# Minibinder variants against a basic surface of CadC

The site on the cadmium resistance transcriptional regulatory protein CadC poses a problem of mixed chemistry. Long, flexible, positively charged arginines and lysines lie beside small alanines, valines and hydroxyl groups, spread over helices, strands and loops. A binder that covers this surface has to make up for the water it strips from the polar groups.

Target sequence: MTSPDYHHRICETPCHPPERLNELRRAIERTDGVTPIFKALADETRVKIIYALLQEPDLCVCDVAAITSLTAAAASHHLRLLKNMGLARSRREGKSVHYSLNDEHVRLILEKALEHSAHLRA

Starting minibinder, 87 residues: GEEEEVERRLLKIASVVEKVDPRIAAAFLNLTDDPEIEREIVNAFWDMLNGKKTAEEVIEVGNELLEEEEDREIVREAAEAVKKVLQ

Predicted complex (target, then binder):
């Protein structure tokens, strides 16, 4: 006597006991709020921009456009996304707009990703 | 949503301004952090692109909404750039 809907929603045979699964259920709450960082890094152009800002901490929009072979509007789009995600800040001096990274954690994540990528090719 | 549409229009306006001066386009994209002011200015420029407003009307919107003369100048230069492209 089993409900037809029972098999559509819940696995009946977990390999680990309920108390361990409850511990893990609580533990995964630590990932709340982390996804925007990975969304910022999930674009090849935006990764290049972040890396450039790690090497030269203050670049104007035209510098970024030149480095990435983008129009100023396209470069600004990526930089505005980083700013809106809280990863970058901007400063305007007349018509010159400059960007810097806010968050040292992006450096660590990117450095580890680059290290891993180089290891895989070696 | 409404924020995505404002962003799309903003980028389109900036791409038009960039044909005249990329530095003005970059400054225009960084005009204000106030999303309400940004939306109103974007709407004014969008009306200009669609023939519903003159450059002078857009400049007046900027003068009314922005307090700093430097910011008003960016709007004026952007409106003049759009006018030049539309001619």

Every structure and every effect on binding described here comes from computation, and none is measured. Each step mutates the working design, meaning the best variant so far, and is compared with it. Residues of CadC are marked as the target's, and mutations are always in the binder.

## Target K95 and K83 and their binder neighbours

Step 1. Variant I24L is annotated as affinity-enhancing in the prediction. In binder helix 2, I24 rests against target K95, whereas leucine only grazes it. The mutation keeps the size and moves the branch point away from the backbone, which may suit the helix better, but the contacts themselves do not explain the gain. I24L enters the working design.

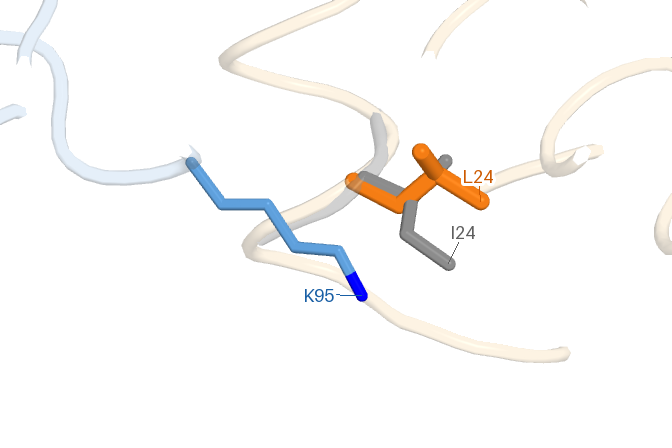
I24L beside target K95, with the old side chain in gray, the new one in orange and target residues in blue. Here and below, any dashes link polar atoms that lie close in one sampled model; the description keeps to bonds found in a majority of the models.

Step 2. The D33S change is predicted to hurt binding. D33, in the binder loop after helix 2, forms a salt bridge with target K83, while serine holds no lasting contact with the target. A short, neutral hydroxyl side chain is probably a poor substitute for a carboxylate opposite this lysine. D33 stays.

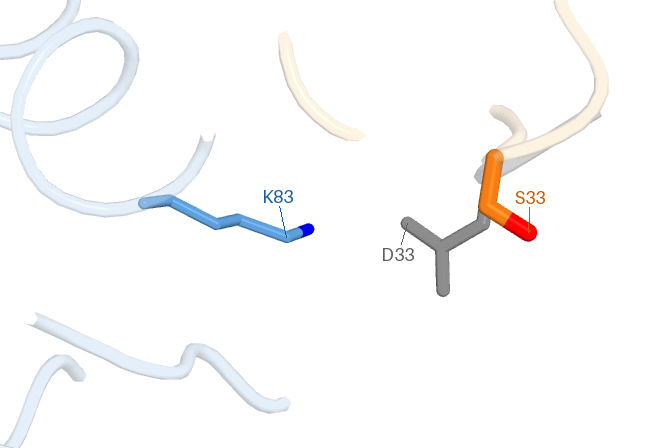
D33S shown with target K83.

## The target helix carrying A73 and R80

Step 3. As far as binding the target goes, E7H with L31A is computed to be strongly detrimental. E7 in binder helix 1 pairs with the charge of target R80, and the backbone of binder loop residue L31 hydrogen-bonds to target R92. The double mutant cannot be placed reliably on the target. Losing the salt bridge is a plausible cause, though the two mutations are not tested apart. Neither is kept.

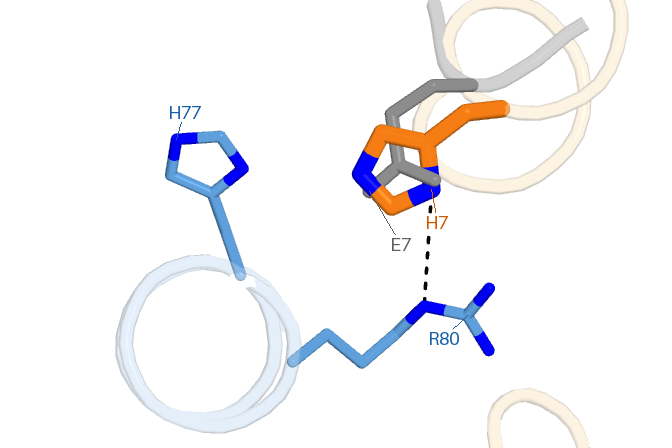
E7H shown with target H77 and R80.

Step 4. Flagging L29D with L31E: the predicted binding is probably looser than in the working design. L29 in binder helix 2 lies against target A73, S76 and R80. Aspartate keeps the backbone hydrogen bond to target R80 and adds a bond to target S76, but leaves target A73, while binder E31 loses the backbone bond to target R92. New contacts from binder E7, L10 and L11, to target N84, R80 and A73 respectively, do not compensate. The lost bond or the partial burial of a charge could be responsible, and both mutations are dropped.

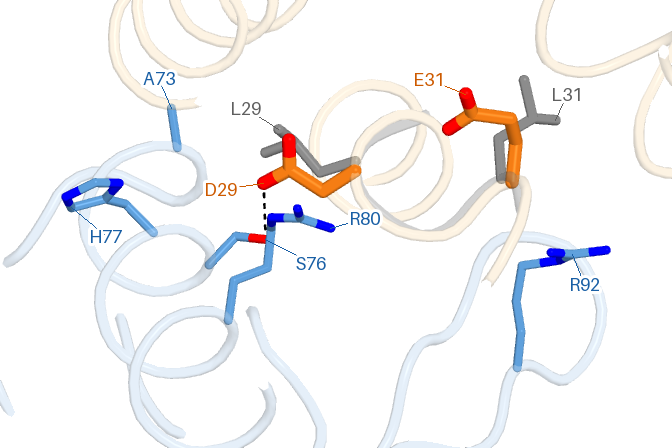
L29D and L31E shown with target A73, S76, H77, R80 and R92.

Step 5. E18D with L24K is worth a look, because it severely impairs modelled binding. E18 in binder helix 1 sits against target T71 and A72 and hydrogen-bonds to the backbone of target A72 and A73. Binder L24 brushes target K95. No trustworthy complex emerges for the variant. Aspartate may be too short to reach that backbone, and the new lysine may repel the target's, but the effects cannot be separated. The pair is set aside.

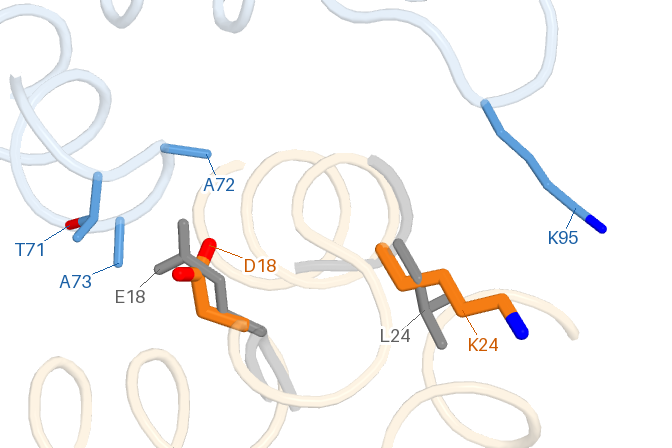
E18D and L24K shown with target T71, A72, A73 and K95.

## The target's K95 loop and the patch around A73

Step 6. From what the model says, A27I likely diminishes binding by a large margin. Isoleucine in binder helix 2 touches target K95, as alanine does, but the surroundings suffer. Binder N30 loses its backbone hydrogen bond to target R92, binder I74 loses contact with the same arginine, and binder E70 lets go of the target G94 backbone. The branched side chain seems to wedge the surfaces apart. A27 stays.

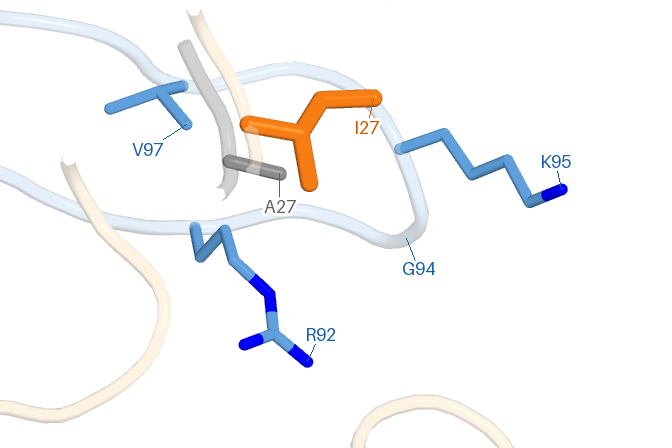
A27I shown with target R92, G94, K95 and V97.

Step 7. Variant S15F is annotated as roughly affinity-preserving in the prediction. S15 in binder helix 1 hardly reaches target A73, whereas phenylalanine covers target A73 and A74. Nearby, binder E18 gains a hydrogen bond to target T71 and shifts its packing from target A72 to A73. The added nonpolar contact brings no clear net benefit, so the working design keeps S15.

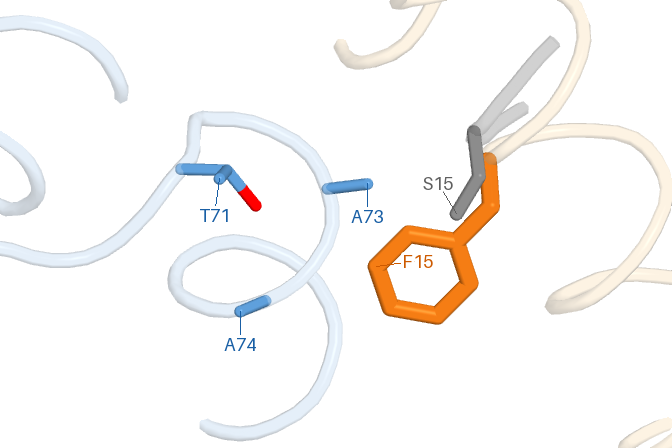
S15F shown with target T71, A73 and A74.

Step 8. The combined L24M and A27R change is expected to hurt binding. In binder helix 2, methionine loses the faint contact with target K95, and arginine lies against that lysine, bringing like charges together. Binder E70 trades its bond to the target G94 backbone for a salt bridge with target R92, and binder E18 no longer packs against target A72. Repulsion is a reasonable suspect, although A27R is not isolated. Neither mutation is carried forward.

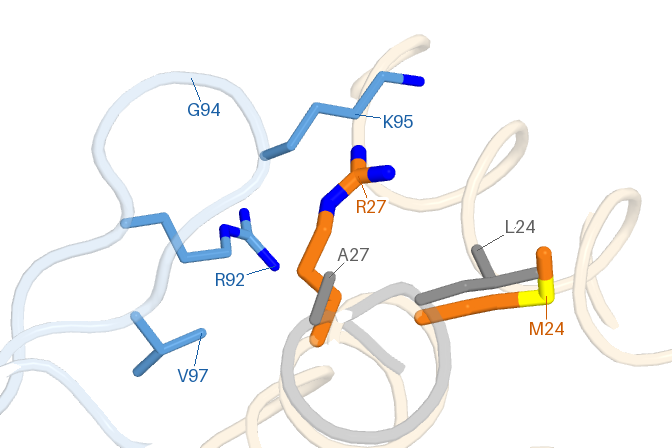
A27R and L24M shown with target R92, G94, K95 and V97.

Step 9. As far as predicted binding goes, D21Y is detrimental. In the working design, D21 reaches from the loop before binder helix 2 to form a salt bridge with target K95. Tyrosine finds no stable partner on the target, so a charge pair is apparently given up for nothing in return. D21 stays.

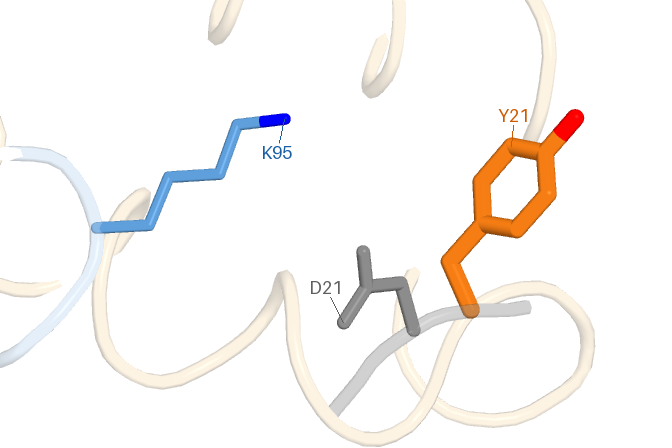
D21Y shown with target K95.

## Between the target's helices and strands

Step 10. Flagging N30Q: in the model it is probably far looser than the working design. N30, at the end of binder helix 2, contacts target V97, hydrogen-bonds to target Y99 and makes a backbone bond to target R92. With glutamine, the binder has no dependable placement. The amide group is the same, so the extra methylene probably carries it past its partners or crowds them. N30 stays.

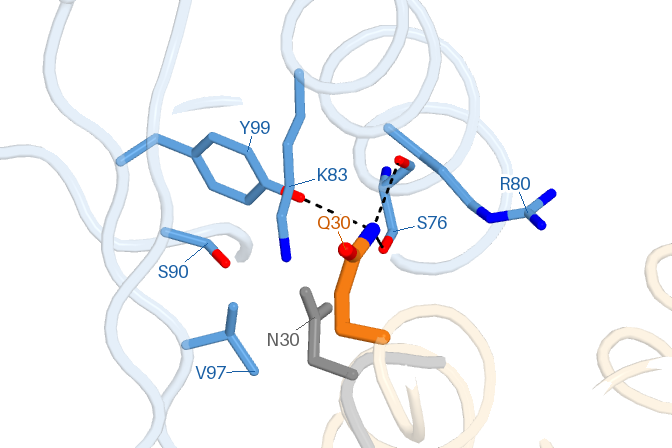
N30Q shown with target S76, R80, K83, S90, V97 and Y99.

Step 11. L29W is worth a look, because it impairs computed binding to the target. Tryptophan retains leucine's contacts with target A73, S76 and R80 and extends to target H77. Binder L11 meanwhile moves from target H77 to A73. The large ring may simply displace a neighbour from a useful position, so touching more of the target need not mean a better fit. The mutation is dropped.

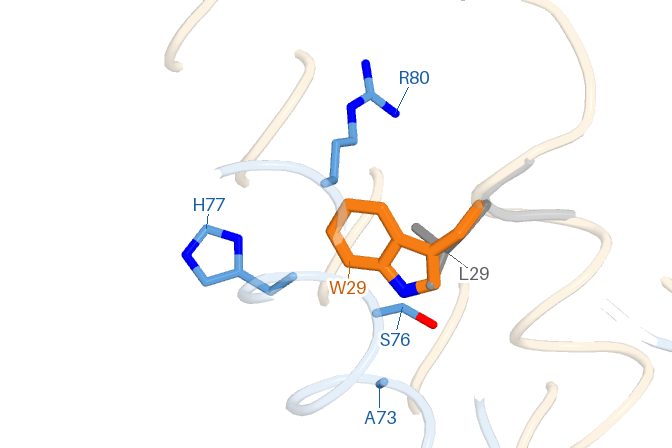
L29W shown with target A73, S76, H77 and R80.

Step 12. From what the model says, E18W likely diminishes binding sharply. The glutamate's hydrogen bonds to the backbone of target A72 and A73 give way to a complex too uncertain to read. An indole cannot accept bonds from backbone NH groups as a carboxylate does, and its bulk may add to the trouble. E18 stays.

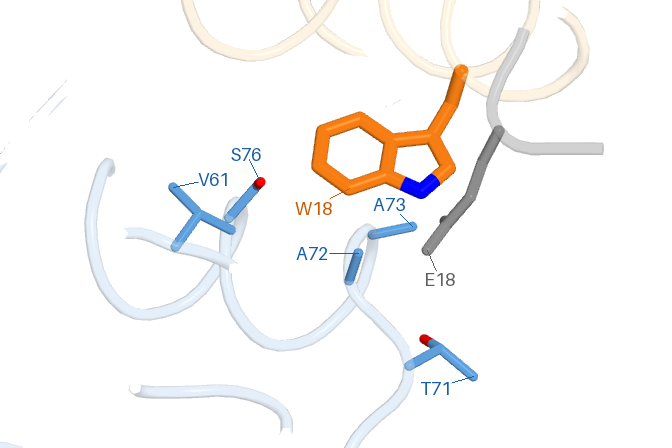
E18W shown with target V61, T71, A72, A73 and S76.

Step 13. Variant A27F is annotated as strongly affinity-lowering in the prediction. Alanine fits against target K95, but the phenylalanine variant settles into no convincing arrangement. Together with the isoleucine and arginine variants, this suggests little spare room at binder position 27. Arginine's milder penalty may reflect its ability to bend away. A27 is retained.

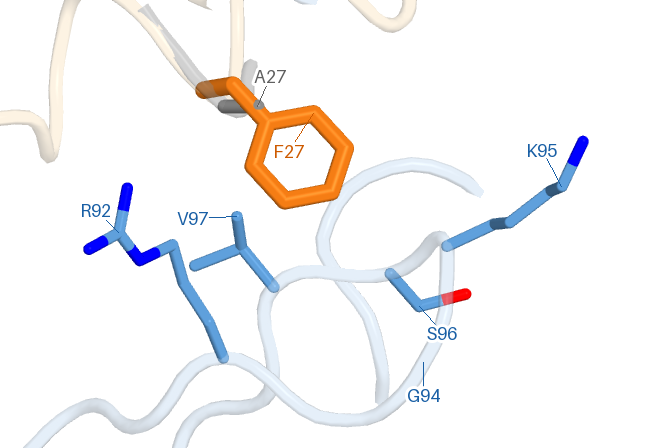
A27F shown with target R92, G94, K95, S96 and V97.

Step 14. The A26L change is predicted to hurt binding badly. A26 in binder helix 2 sets its methyl group against target V61, and with leucine the binding geometry becomes unreliable. Leucine is chemically a good partner for valine, so the likely problem is size, in a gap that alanine already fills. A26 stays.

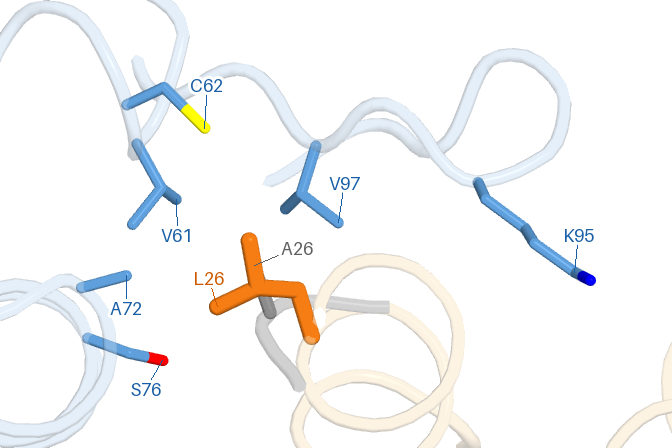
A26L shown with target V61, C62, A72, S76, K95 and V97.

## Along the target helix from R80 to A72

Step 15. As far as binding the target goes, E38W is modelled as detrimental. E38 in binder helix 3 forms a salt bridge with target R80, which tryptophan only skims. Aromatic rings can stack on arginine, but this one seems unable to replace the charge pair. E38 stays.

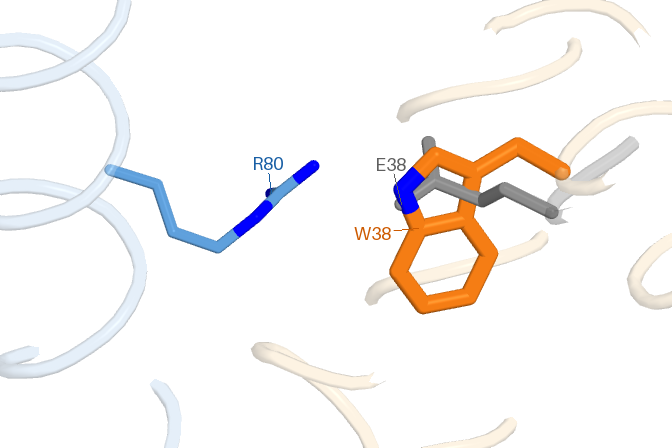
E38W shown with target R80.

Step 16. Flagging L29P: the predicted binding is probably tighter than in the working design. Proline gives up leucine's packing against target A73 and R80, yet keeps the contact with target S76 and the backbone hydrogen bond to target R80. Binder helix 1 takes over, with its L10 meeting target R80 and its L11 and A14 meeting target A73. A compact residue may let that helix draw closer, and proline's usual cost to a helix appears tolerable here. L29P joins the working design.

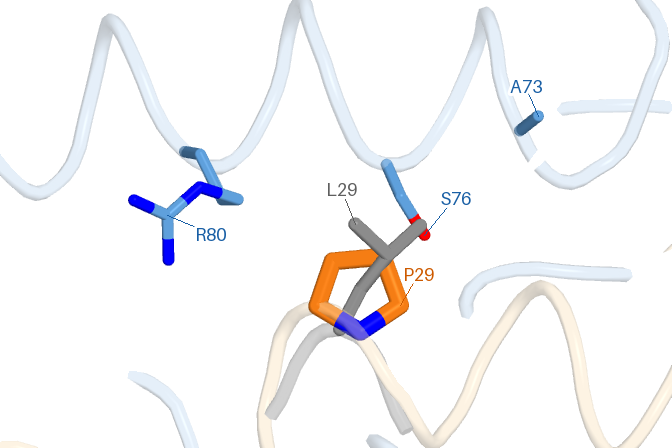
L29P shown with target A73, S76 and R80.

Step 17. E18R with L24V is worth a look, because it greatly impairs predicted binding. Beforehand, binder E18 holds the backbone of target A72 and A73, and binder L24 now rests against target K95. Afterwards there is no credible docked structure. Arginine offers hydrogen-bond donors where an acceptor seems needed, consistent with the other losses when E18 is replaced, but valine may contribute too. Both are discarded.

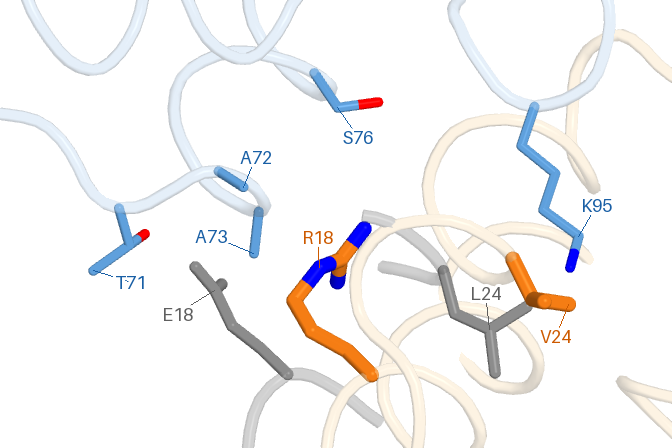
E18R and L24V shown with target T71, A72, A73, S76 and K95.

Step 18. From what the model says, S15E with P29Q likely enhances binding. Binder E15, like serine, is only marginally in touch with target A73. Binder Q29 keeps proline's contacts, packs against target A73, and adds hydrogen bonds to target S76 and the target A73 backbone. Elsewhere, binder E7 gains packing with target H77, binder A14 leaves target A73, and binder E70 loses a salt bridge with target R92. The contacts suggest that a neutral amide suits this partly polar spot, but the gain belongs to the pair, and both are carried forward.

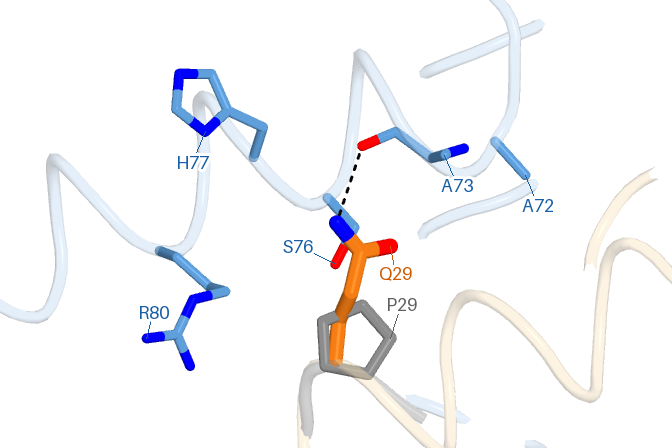
P29Q shown with target A72, A73, S76, H77 and R80.

## Binder helix 5 opposite target K95

Step 19. Variant E77W is annotated as approximately affinity-preserving in the prediction. E77 in binder helix 5 forms a salt bridge with target K95. Tryptophan lies along the lysine instead, and binder E70 regains its salt bridge with target R92. These exchanges may roughly cancel, and the working design keeps E77.

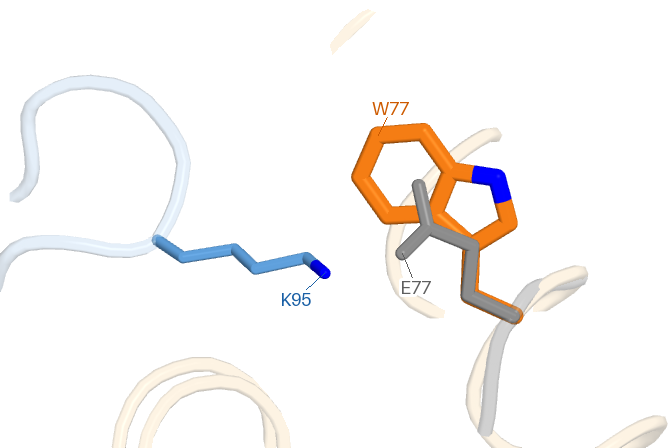
E77W shown with target K95.

## The interface as a whole

The best design in the series carries S15E, I24L and L29Q relative to the start. It is predicted to bind far better than the starting design, and its interface is modelled with confidence.

Final sequence: GEEEEVERRLLKIAEVVEKVDPRLAAAFQNLTDDPEIEREIVNAFWDMLNGKKTAEEVIEVGNELLEEEEDREIVREAAEAVKKVLQ

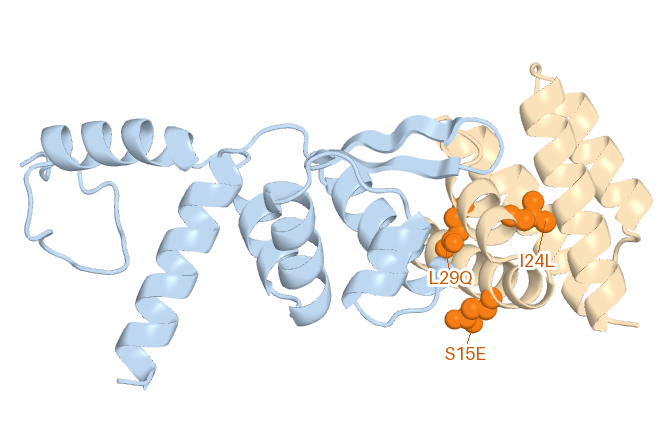
The whole final complex, with the target in pale blue, the binder in pale orange and side chains that differ from the start as orange spheres.

The predictions favor a close fit along binder helix 2. That means alanines at positions 26 and 27, facing target V61 and K95, and asparagine at position 30, against target S76, R92, V97 and Y99. Leucine is preferred to isoleucine at binder position 24. At binder position 29, proline ranks above leucine and tryptophan below it, while glutamine, tested only alongside S15E, gives the best variant and hydrogen-bonds to the target helix.

Around this centre, the predictions favor carboxylates with specific partners. Binder E18 meets the backbone of target A72 and A73, binder D21 pairs with target K95, and binder D33 with target K83. Binder E38 and E7 share target R80, though the evidence for E7 comes from a double mutant. Binder positions 15 and 77 are more permissive, accepting an aromatic ring without clear gain or loss. The changes to avoid, according to the model, are added bulk at binder positions 26, 27 and 30, replacement of binder E18, loss of the acids at binder positions 21, 33 and 38, and probably any new positive charge beside target K95.